The target was the bacterial cell division protein BolA: MNPAADNPRMARIQAMLTQALAPTRLELVDDSHRHAGHAGARQGGHFTLRIAAPGFAGKRPLECHRMIYAALGELMQTDIHALSIDLLPDAAVDLE

The starting nanobody, numbered sequentially along its chain, was: QLQLVESGGGLVQAGGSLRLSCTASGFSFVMGWFRQGPGKEREFVASILWDGGGAYYADSVKGRFTISRDNAKNTLYLQMNSLKSEDTAVYYCAAPRGRTLTFSRDAYGYNYWGKGTRVTVSS

Modelled complex:
Amino acid sequence: MNPAADNPRMARIQAMLTQALAPTRLELVDDSHRHAGHAGARQGGHFTLRIAAPGFAGKRPLECHRMIYAALGELMQTDIHALSIDLLPDAAVDLE
Amino acid sequence: QLQLVESGGGLVQAGGSLRLSCTASGFSFVMGWFRQGPGKEREFVASILWDGGGAYYADSVKGRFTISRDNAKNTLYLQMNSLKSEDTAVYYCAAPRGRTLTFSRDAYGYNYWGKGTRVTVSS
């Protein structure tokens, strides 16, 4: 939420996931600071995604991952260099 | 605890082909190939997801190398065609620790590495 407002990559990722999956929970963390001072990564793009969505109900975790990759589409080849996914339970906290 | 053993390296003339294999002692959701030339840092070559979610390549090898995997055998492959002298390196198979990393196009999050197999491309 807070750093995402200043990070166009995170905003694009959140928008694509929201449009495709209508998630009930969506948390996106930029892990790029963890590789500061490490060789290999070029421009960041290391994210942890925690997500719950209605379309995940009754599906195996790998099916849910496929839905997420499909939603992200071209971002998997441009903005995202590493992605860790936690599938959250669909147990709703009614917002408000 | 995850062990990775590469094979298939050797000496080949420019323009030739090699196929590398990596046998893993267990399942990993993402696996990758990296390489290290003399005096250079280890660099990404290719990665592949378990479920056909995609294969990703460094620009320098795109169109010439093909990564694949056989999940029943826990084996990762790298088909290298149209080899060039700059492809000379020790090639490493890599996998992450744990199950949360599901996609990667760089070394971030890879914790298990094989000992490597040497590929030498002569002119």
């Amino acid at each position: 939420m807070n750093p995402a407002a200043d990070n166009p990559r995170m905003a694009r990722i959140q928008a694509m996931l929201t449009q495709a999956l209508a998630p009930t929970r969506l948390e996106l963390v930029d892990d790029s600071h963890r590789h500061a001072g490490h060789a290999g990564a070029r421009q960041g793009g290391h994210f942890t995604l925690r997500i719950a969505a209605p379309g995940f109900a009754g599906k195996r975790p790998l099916e849910c991952h496929r839905m997420i990759y499909a939603a992200l589409g071209e971002l998997m080849q441009t903005d995202i260099h590493a992605l860790s996914i936690d599938l959250l339970p669909d147990a709703a906290v009614d917002l408000e | 605890q995850l062990q990775l053993v590469e094979s298939g390296g050797g000496l080949v003339q420019a323009g030739g082909s090699l196929r590398l294999s990596c046998t893993a002692s267990g399942f990993s959701f993402v696996m990758g190939w990296f390489r290290q030339g003399p005096g250079k840092e280890r660099e990404f070559v290719a990665s592949i997801l378990w479920d056909g979610g995609g294969a990703y390549y460094a620009d320098s090898v795109k169109g010439r190398f093909t990564i694949s995997r056989d999940n029943a055998k826990n084996t990762l492959y790298l088909q290298m065609n149209s080899l060039k002298s700059e492809d000379t390196a020790v090639y490493y198979c890599a996998a992450p620790r744990g199950r949360t990393l599901t996609f990667s196009r760089d070394a971030y999050g890879y914790n298990y590495w094989g000992k490597g197999t040497r590929v030498t491309v002569s002119s």

All structures and binding effects here were predicted by computer, and none was measured experimentally.

Step 1 introduced L101S and Y108D into the binder, and predicted affinity rose. The starting design had no reliable placement on BolA. Now S101 lay against target H65 and I85, hydrogen-bonded to target Y69 and paired backbones with I85, while D108 only grazed target H35. Neither swap could be credited alone, and both entered the incumbent, the best design so far.

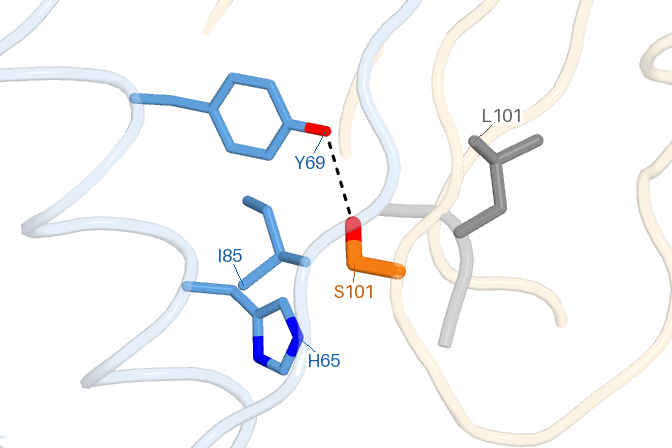
L101S with the old binder overlaid on the new pose, showing the old side chain in gray, the new in orange and target H65, Y69 and I85 in blue. Dashes in these pictures mark polar contacts in a single prediction; some don't hold up in repeat predictions, and the text doesn't count them.

Step 2, S101Y, came out ahead in the prediction and was kept. The tyrosine gave up the contacts with target I85 but rested against P61, L62 and H65, and its backbone hydrogen-bonded to Y69. The large ring probably covered this helical surface better than serine could. Binder F103 also gained contacts with target Y69 and H81, although binder F27 and S104 lost some packing.

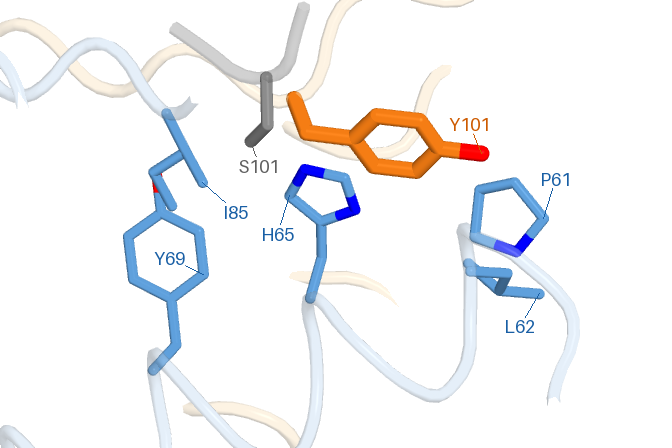
S101Y beside target P61, L62, H65, Y69 and I85.

In step 3, F103L, S104Q and R105Y were predicted to be very harmful, leaving no trustworthy pose. In the incumbent, F103 nestled against target Y69, M76 and H81, and F103 and R105 paired backbones with target L83 and H81, respectively. S104 made little contact. Disturbing this closely fitted stretch plausibly removed an anchor.

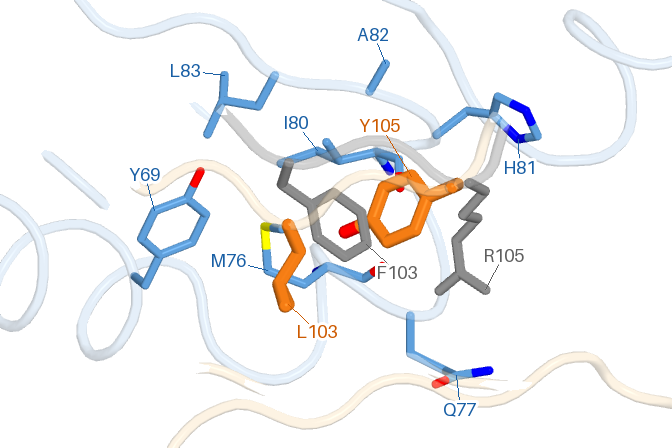
F103L and R105Y overlaid on the earlier pose, with target Y69, M76, H81 and L83.

Step 4 combined G53S, R97P and Y101L, and predicted affinity fell. Leucine still met target L62 and H65 but missed P61, which may have mattered. Binder position 53 only brushed the target, and 97 made no lasting contact either way. Binder F29 lost its packing on target Y69, and new contacts from binder W50 did not compensate.

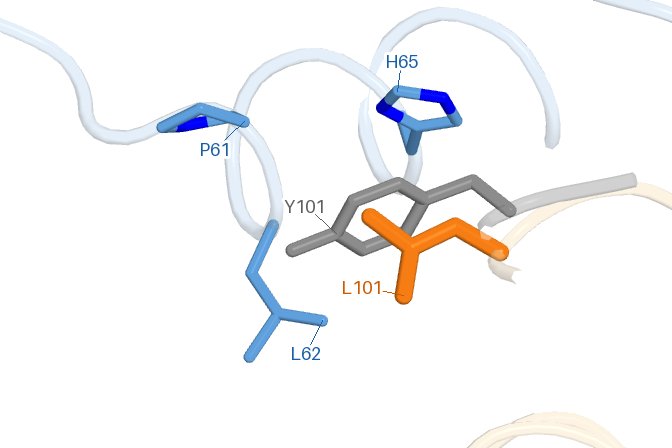
Y101L beside target P61, L62 and H65.

Y101W and D106L, in step 5, were predicted to destabilize the complex severely, and no dependable pose emerged. Binder D106 had hydrogen-bonded to target H46 and H81, which a leucine side chain cannot do. Tryptophan may also have been too bulky for the tyrosine's place, but the two effects could not be separated.

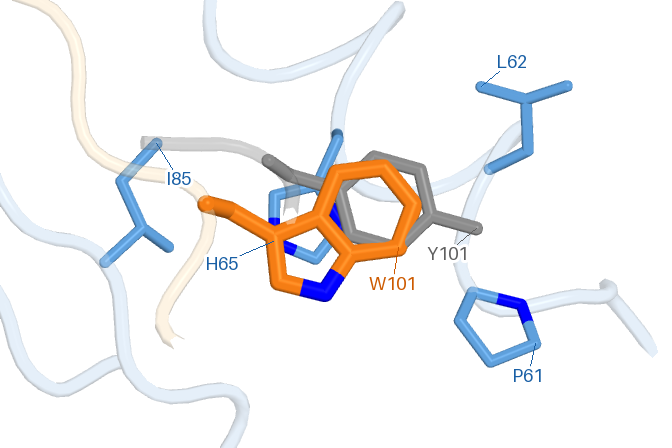
Y101W with target P61, L62, H65 and I85.

Step 6 tried F29I and Y56G, which came out far behind in the prediction, with the binder's placement uncertain. F29 had covered target L62, H65 and Y69, and Y56 had leaned on target M76. Losing both aromatic rings probably stripped away too much nonpolar contact with these helical residues.

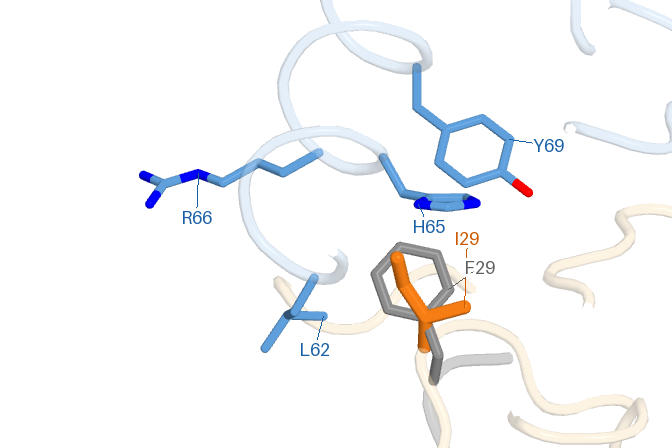
F29I with target L62, H65, R66 and Y69.

Step 7, A55T, was predicted to be neutral. Alanine had made no stable contact, whereas the threonine's backbone hydrogen-bonded to target Q77. However, binder Y57 lost its own backbone bond to Q77, so this looked like an even trade despite some added packing. The incumbent from step 2 stayed.

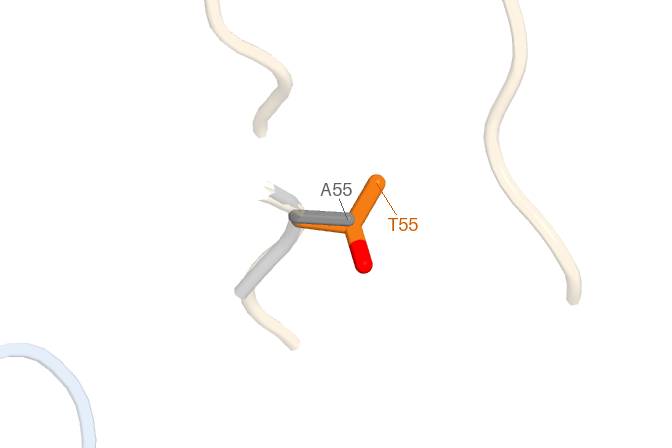
A55T, with no target residue near enough to draw.

In step 8, Y101F with R105D was predicted to be strongly deleterious, and the complex could not be modelled reliably. The R105 side chain had hydrogen-bonded to the backbone of target M76 and lain against H81. Aspartate is shorter, oppositely charged and unable to donate that bond. The tyrosine's missing hydroxyl could also have contributed.

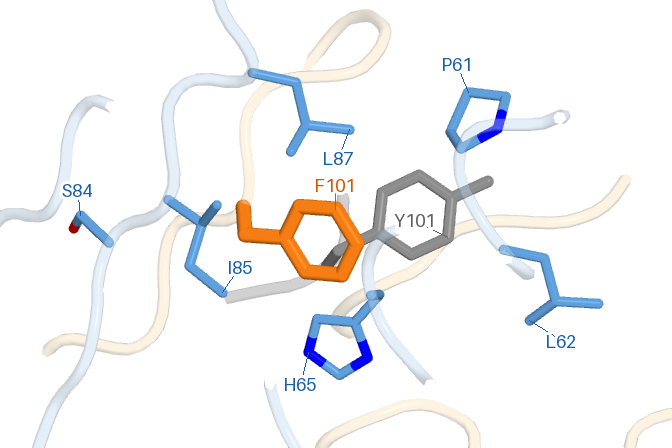
Y101F with target P61, L62, H65, S84, I85 and L87.

Step 9 made the swaps R105Q and D106N, and predicted affinity fell sharply. No convincing pose remained. Both amides can form hydrogen bonds, so polarity alone was apparently insufficient around target H46, M76 and H81. The arginine's reach, or the charge on either residue, may have been needed.

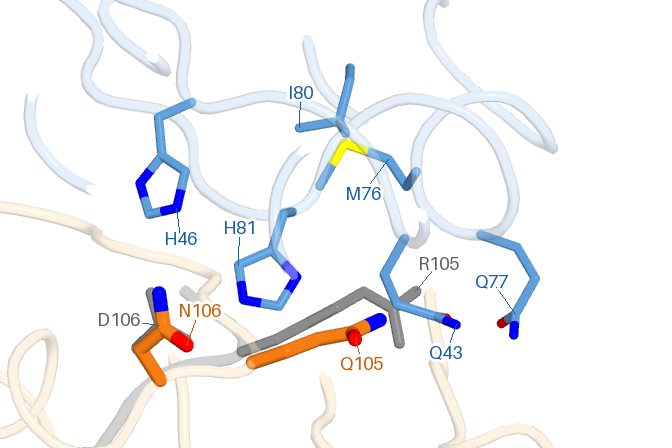
R105Q and D106N overlaid on the earlier pose, near target H46, M76 and H81.

Step 10 tested R105Y alone, and it was predicted to be very harmful. Tyrosine reproduced the arginine's contacts with target M76 and H81, so those did not explain the result. Elsewhere, some packing was gained, but binder Y101 and F103 lost their backbone bonds to target Y69, and binder Y57 lost its bond to target Q77. The rigid ring may have shifted the binder out of alignment.

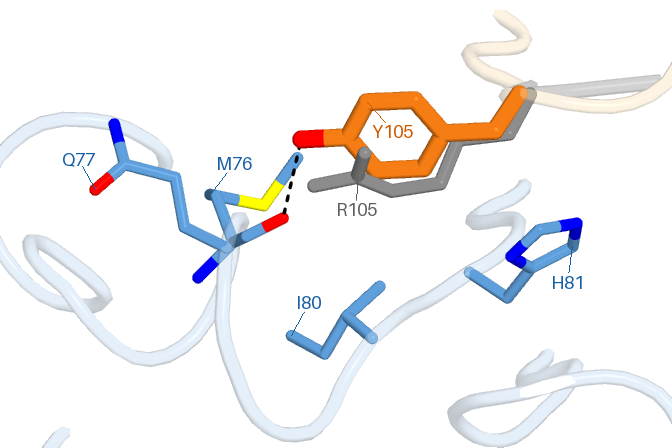
R105Y beside target M76, Q77, I80 and H81.

V30L, G53D and Y101R made up step 11 and came out behind in the prediction. Where tyrosine had packed on the target helix, arginine merely skimmed H65, L83, S84 and I85. Binder F103 also lost its bond to target Y69. Neither L30 nor D53 held a contact, making position 101 the likeliest cause, though an unproven one.

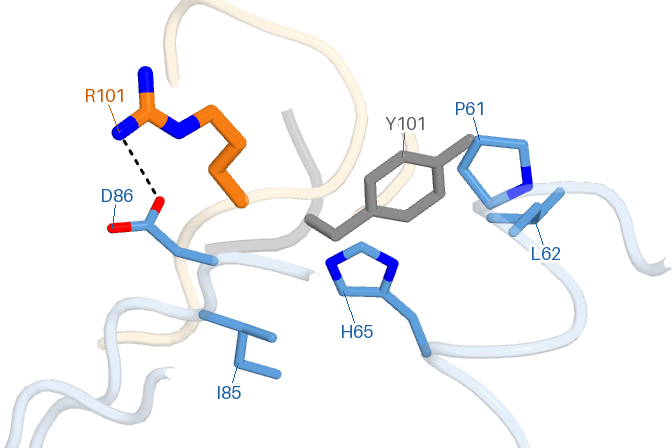
Y101R with target P61, L62, H65, I85 and D86.

Step 12 brought G52D, G54N and R99D, which were predicted to stabilize the complex and all joined the incumbent. None of these positions touched the target steadily before or after. New packing appeared elsewhere, with binder F27, W50 and Y56 meeting target L62, R66 and Q77, respectively. The benefit was presumably indirect, perhaps through loop shape or a more negative charge.

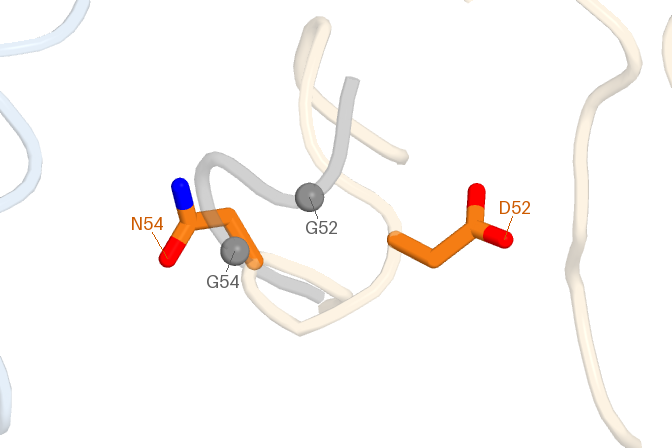
G52D and G54N, with no target residue close enough to show.

With Y101F and T102I in step 13, predicted affinity fell steeply. Phenylalanine kept target H65 but lost P61, L62 and the bond to Y69, pairing backbones with I85 instead. Position 102 stayed in marginal contact, and binder F103 came off target H81. The loop seemed to have slipped toward the target's strand, and either swap could have caused that.

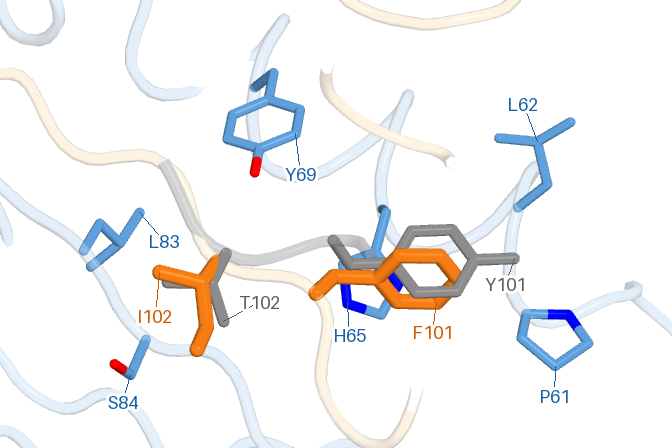
Y101F and T102I with target P61, L62, H65, Y69, L83 and S84.

Step 14, T100R plus Y101L, was predicted to be highly deleterious. Leucine behaved like the preceding phenylalanine, keeping target H65 and bonding to the I85 backbone, while R100 gained only a glancing contact with target S84. Binder F27 and F29 also lost helix contacts, suggesting that the disturbance spread beyond the altered loop.

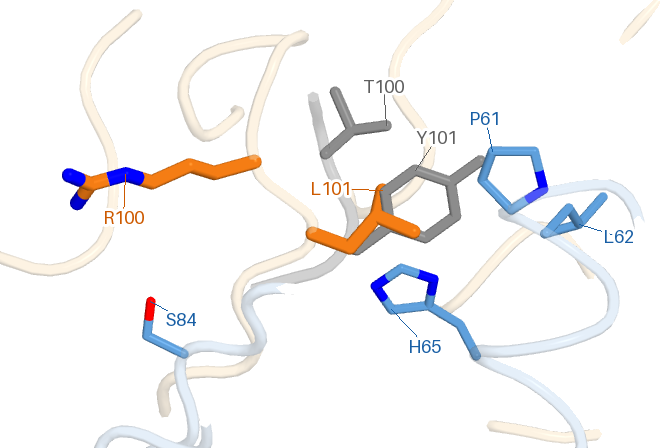
Y101L and T100R with target P61, L62, H65 and S84.

Step 15 paired V30L with A55T, was predicted to be beneficial and became the incumbent. T55 again formed a backbone bond to target Q77, this time without costing another hydrogen bond. Binder T102 settled onto target S84, while binder F29 lost target R66. Position 30 still had no persistent contact. Since A55T alone had been neutral, the gain may have depended on L30 or on the step 12 swaps.

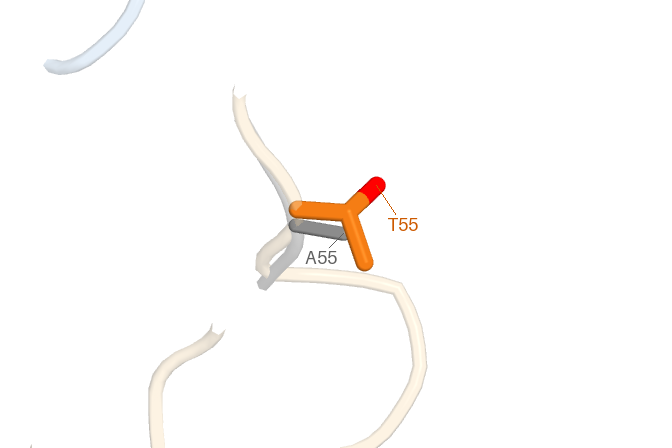
A55T, with no target residue within drawing range.

In step 16, D51Y, T102Y and D106L were predicted to destabilize the complex greatly, giving no credible pose. The swaps removed the carboxylates that had formed a salt bridge with target R66 and hydrogen bonds with target H46 and H81. They also put a bulky ring where threonine had met target S84. Any of these could have hurt.

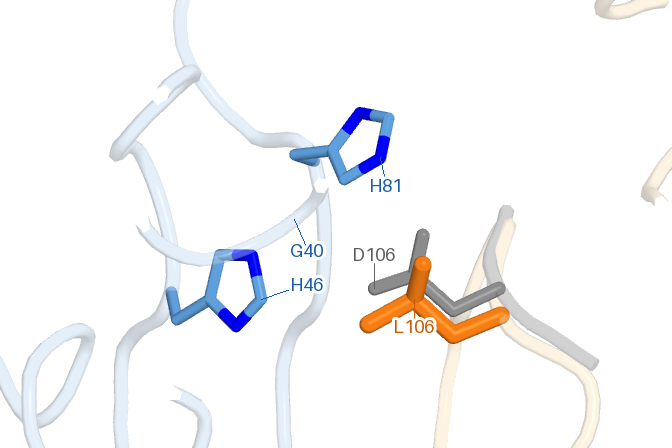
D106L near target G40, H46 and H81.

Step 17, with D51I, Y101F and F103K, came out far behind in the prediction and could not be placed with confidence. Isoleucine could not keep the salt bridge to target R66, and position 101 lost its hydroxyl. Lysine brought a charge where F103 had fitted among target Y69, M76, I80 and H81, probably a poor match for that largely nonpolar patch.

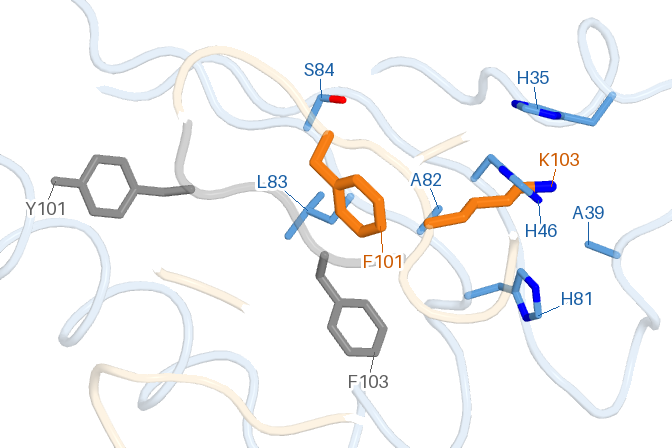
F103K and Y101F overlaid on the earlier pose, near target H46, H81, A82 and L83.

The best design overall came from step 15, with a confidently modelled interface, and was predicted to bind far better than the start. It carried V30L, G52D, G54N, A55T, R99D, L101Y and Y108D.

Its sequence was: QLQLVESGGGLVQAGGSLRLSCTASGFSFLMGWFRQGPGKEREFVASILWDDGNTYYADSVKGRFTISRDNAKNTLYLQMNSLKSEDTAVYYCAAPRGDTYTFSRDADGYNYWGKGTRVTVSS

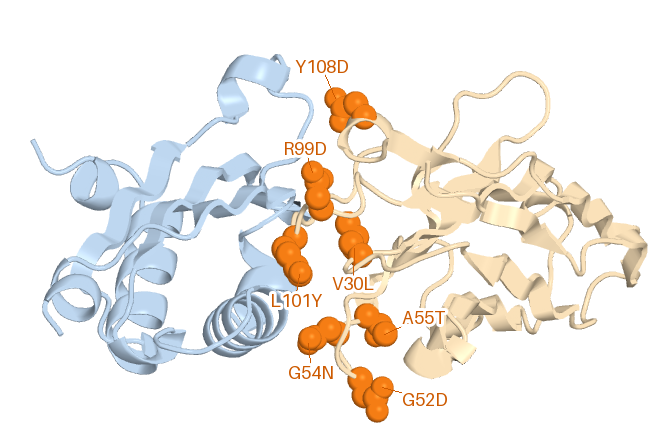
The whole final complex, with the target pale blue, the binder pale orange and side chains differing from the start as orange spheres.

For a BolA binder, the predictions favored aromatic cover over the target's helical face, bordered by specific polar contacts. On the binder, that meant tyrosine at 101 against target P61, L62 and H65, and phenylalanine at 103 against target Y69, M76, I80 and H81, supported by binder F27, F29, L49, W50 and Y56. They also favored arginine at 105 for the backbone of target M76, aspartate at 106 for target H46 and H81, and aspartate at 51 for target R66. Backbone hydrogen bonds to target Y69, Q77, H81 and L83 completed the interface.

The predictions disfavored tyrosine at 105, as well as every combination that replaced Y101, removed the rings at 29 and 56 or at 103, or took the charge from 51, 105 or 106. Only the preferences for tyrosine over serine at 101 and arginine over tyrosine at 105 rested on single swaps, so the others were less certain. Once those anchors were in place, the predictions favored leaving them alone and varying nearby positions that made little direct contact.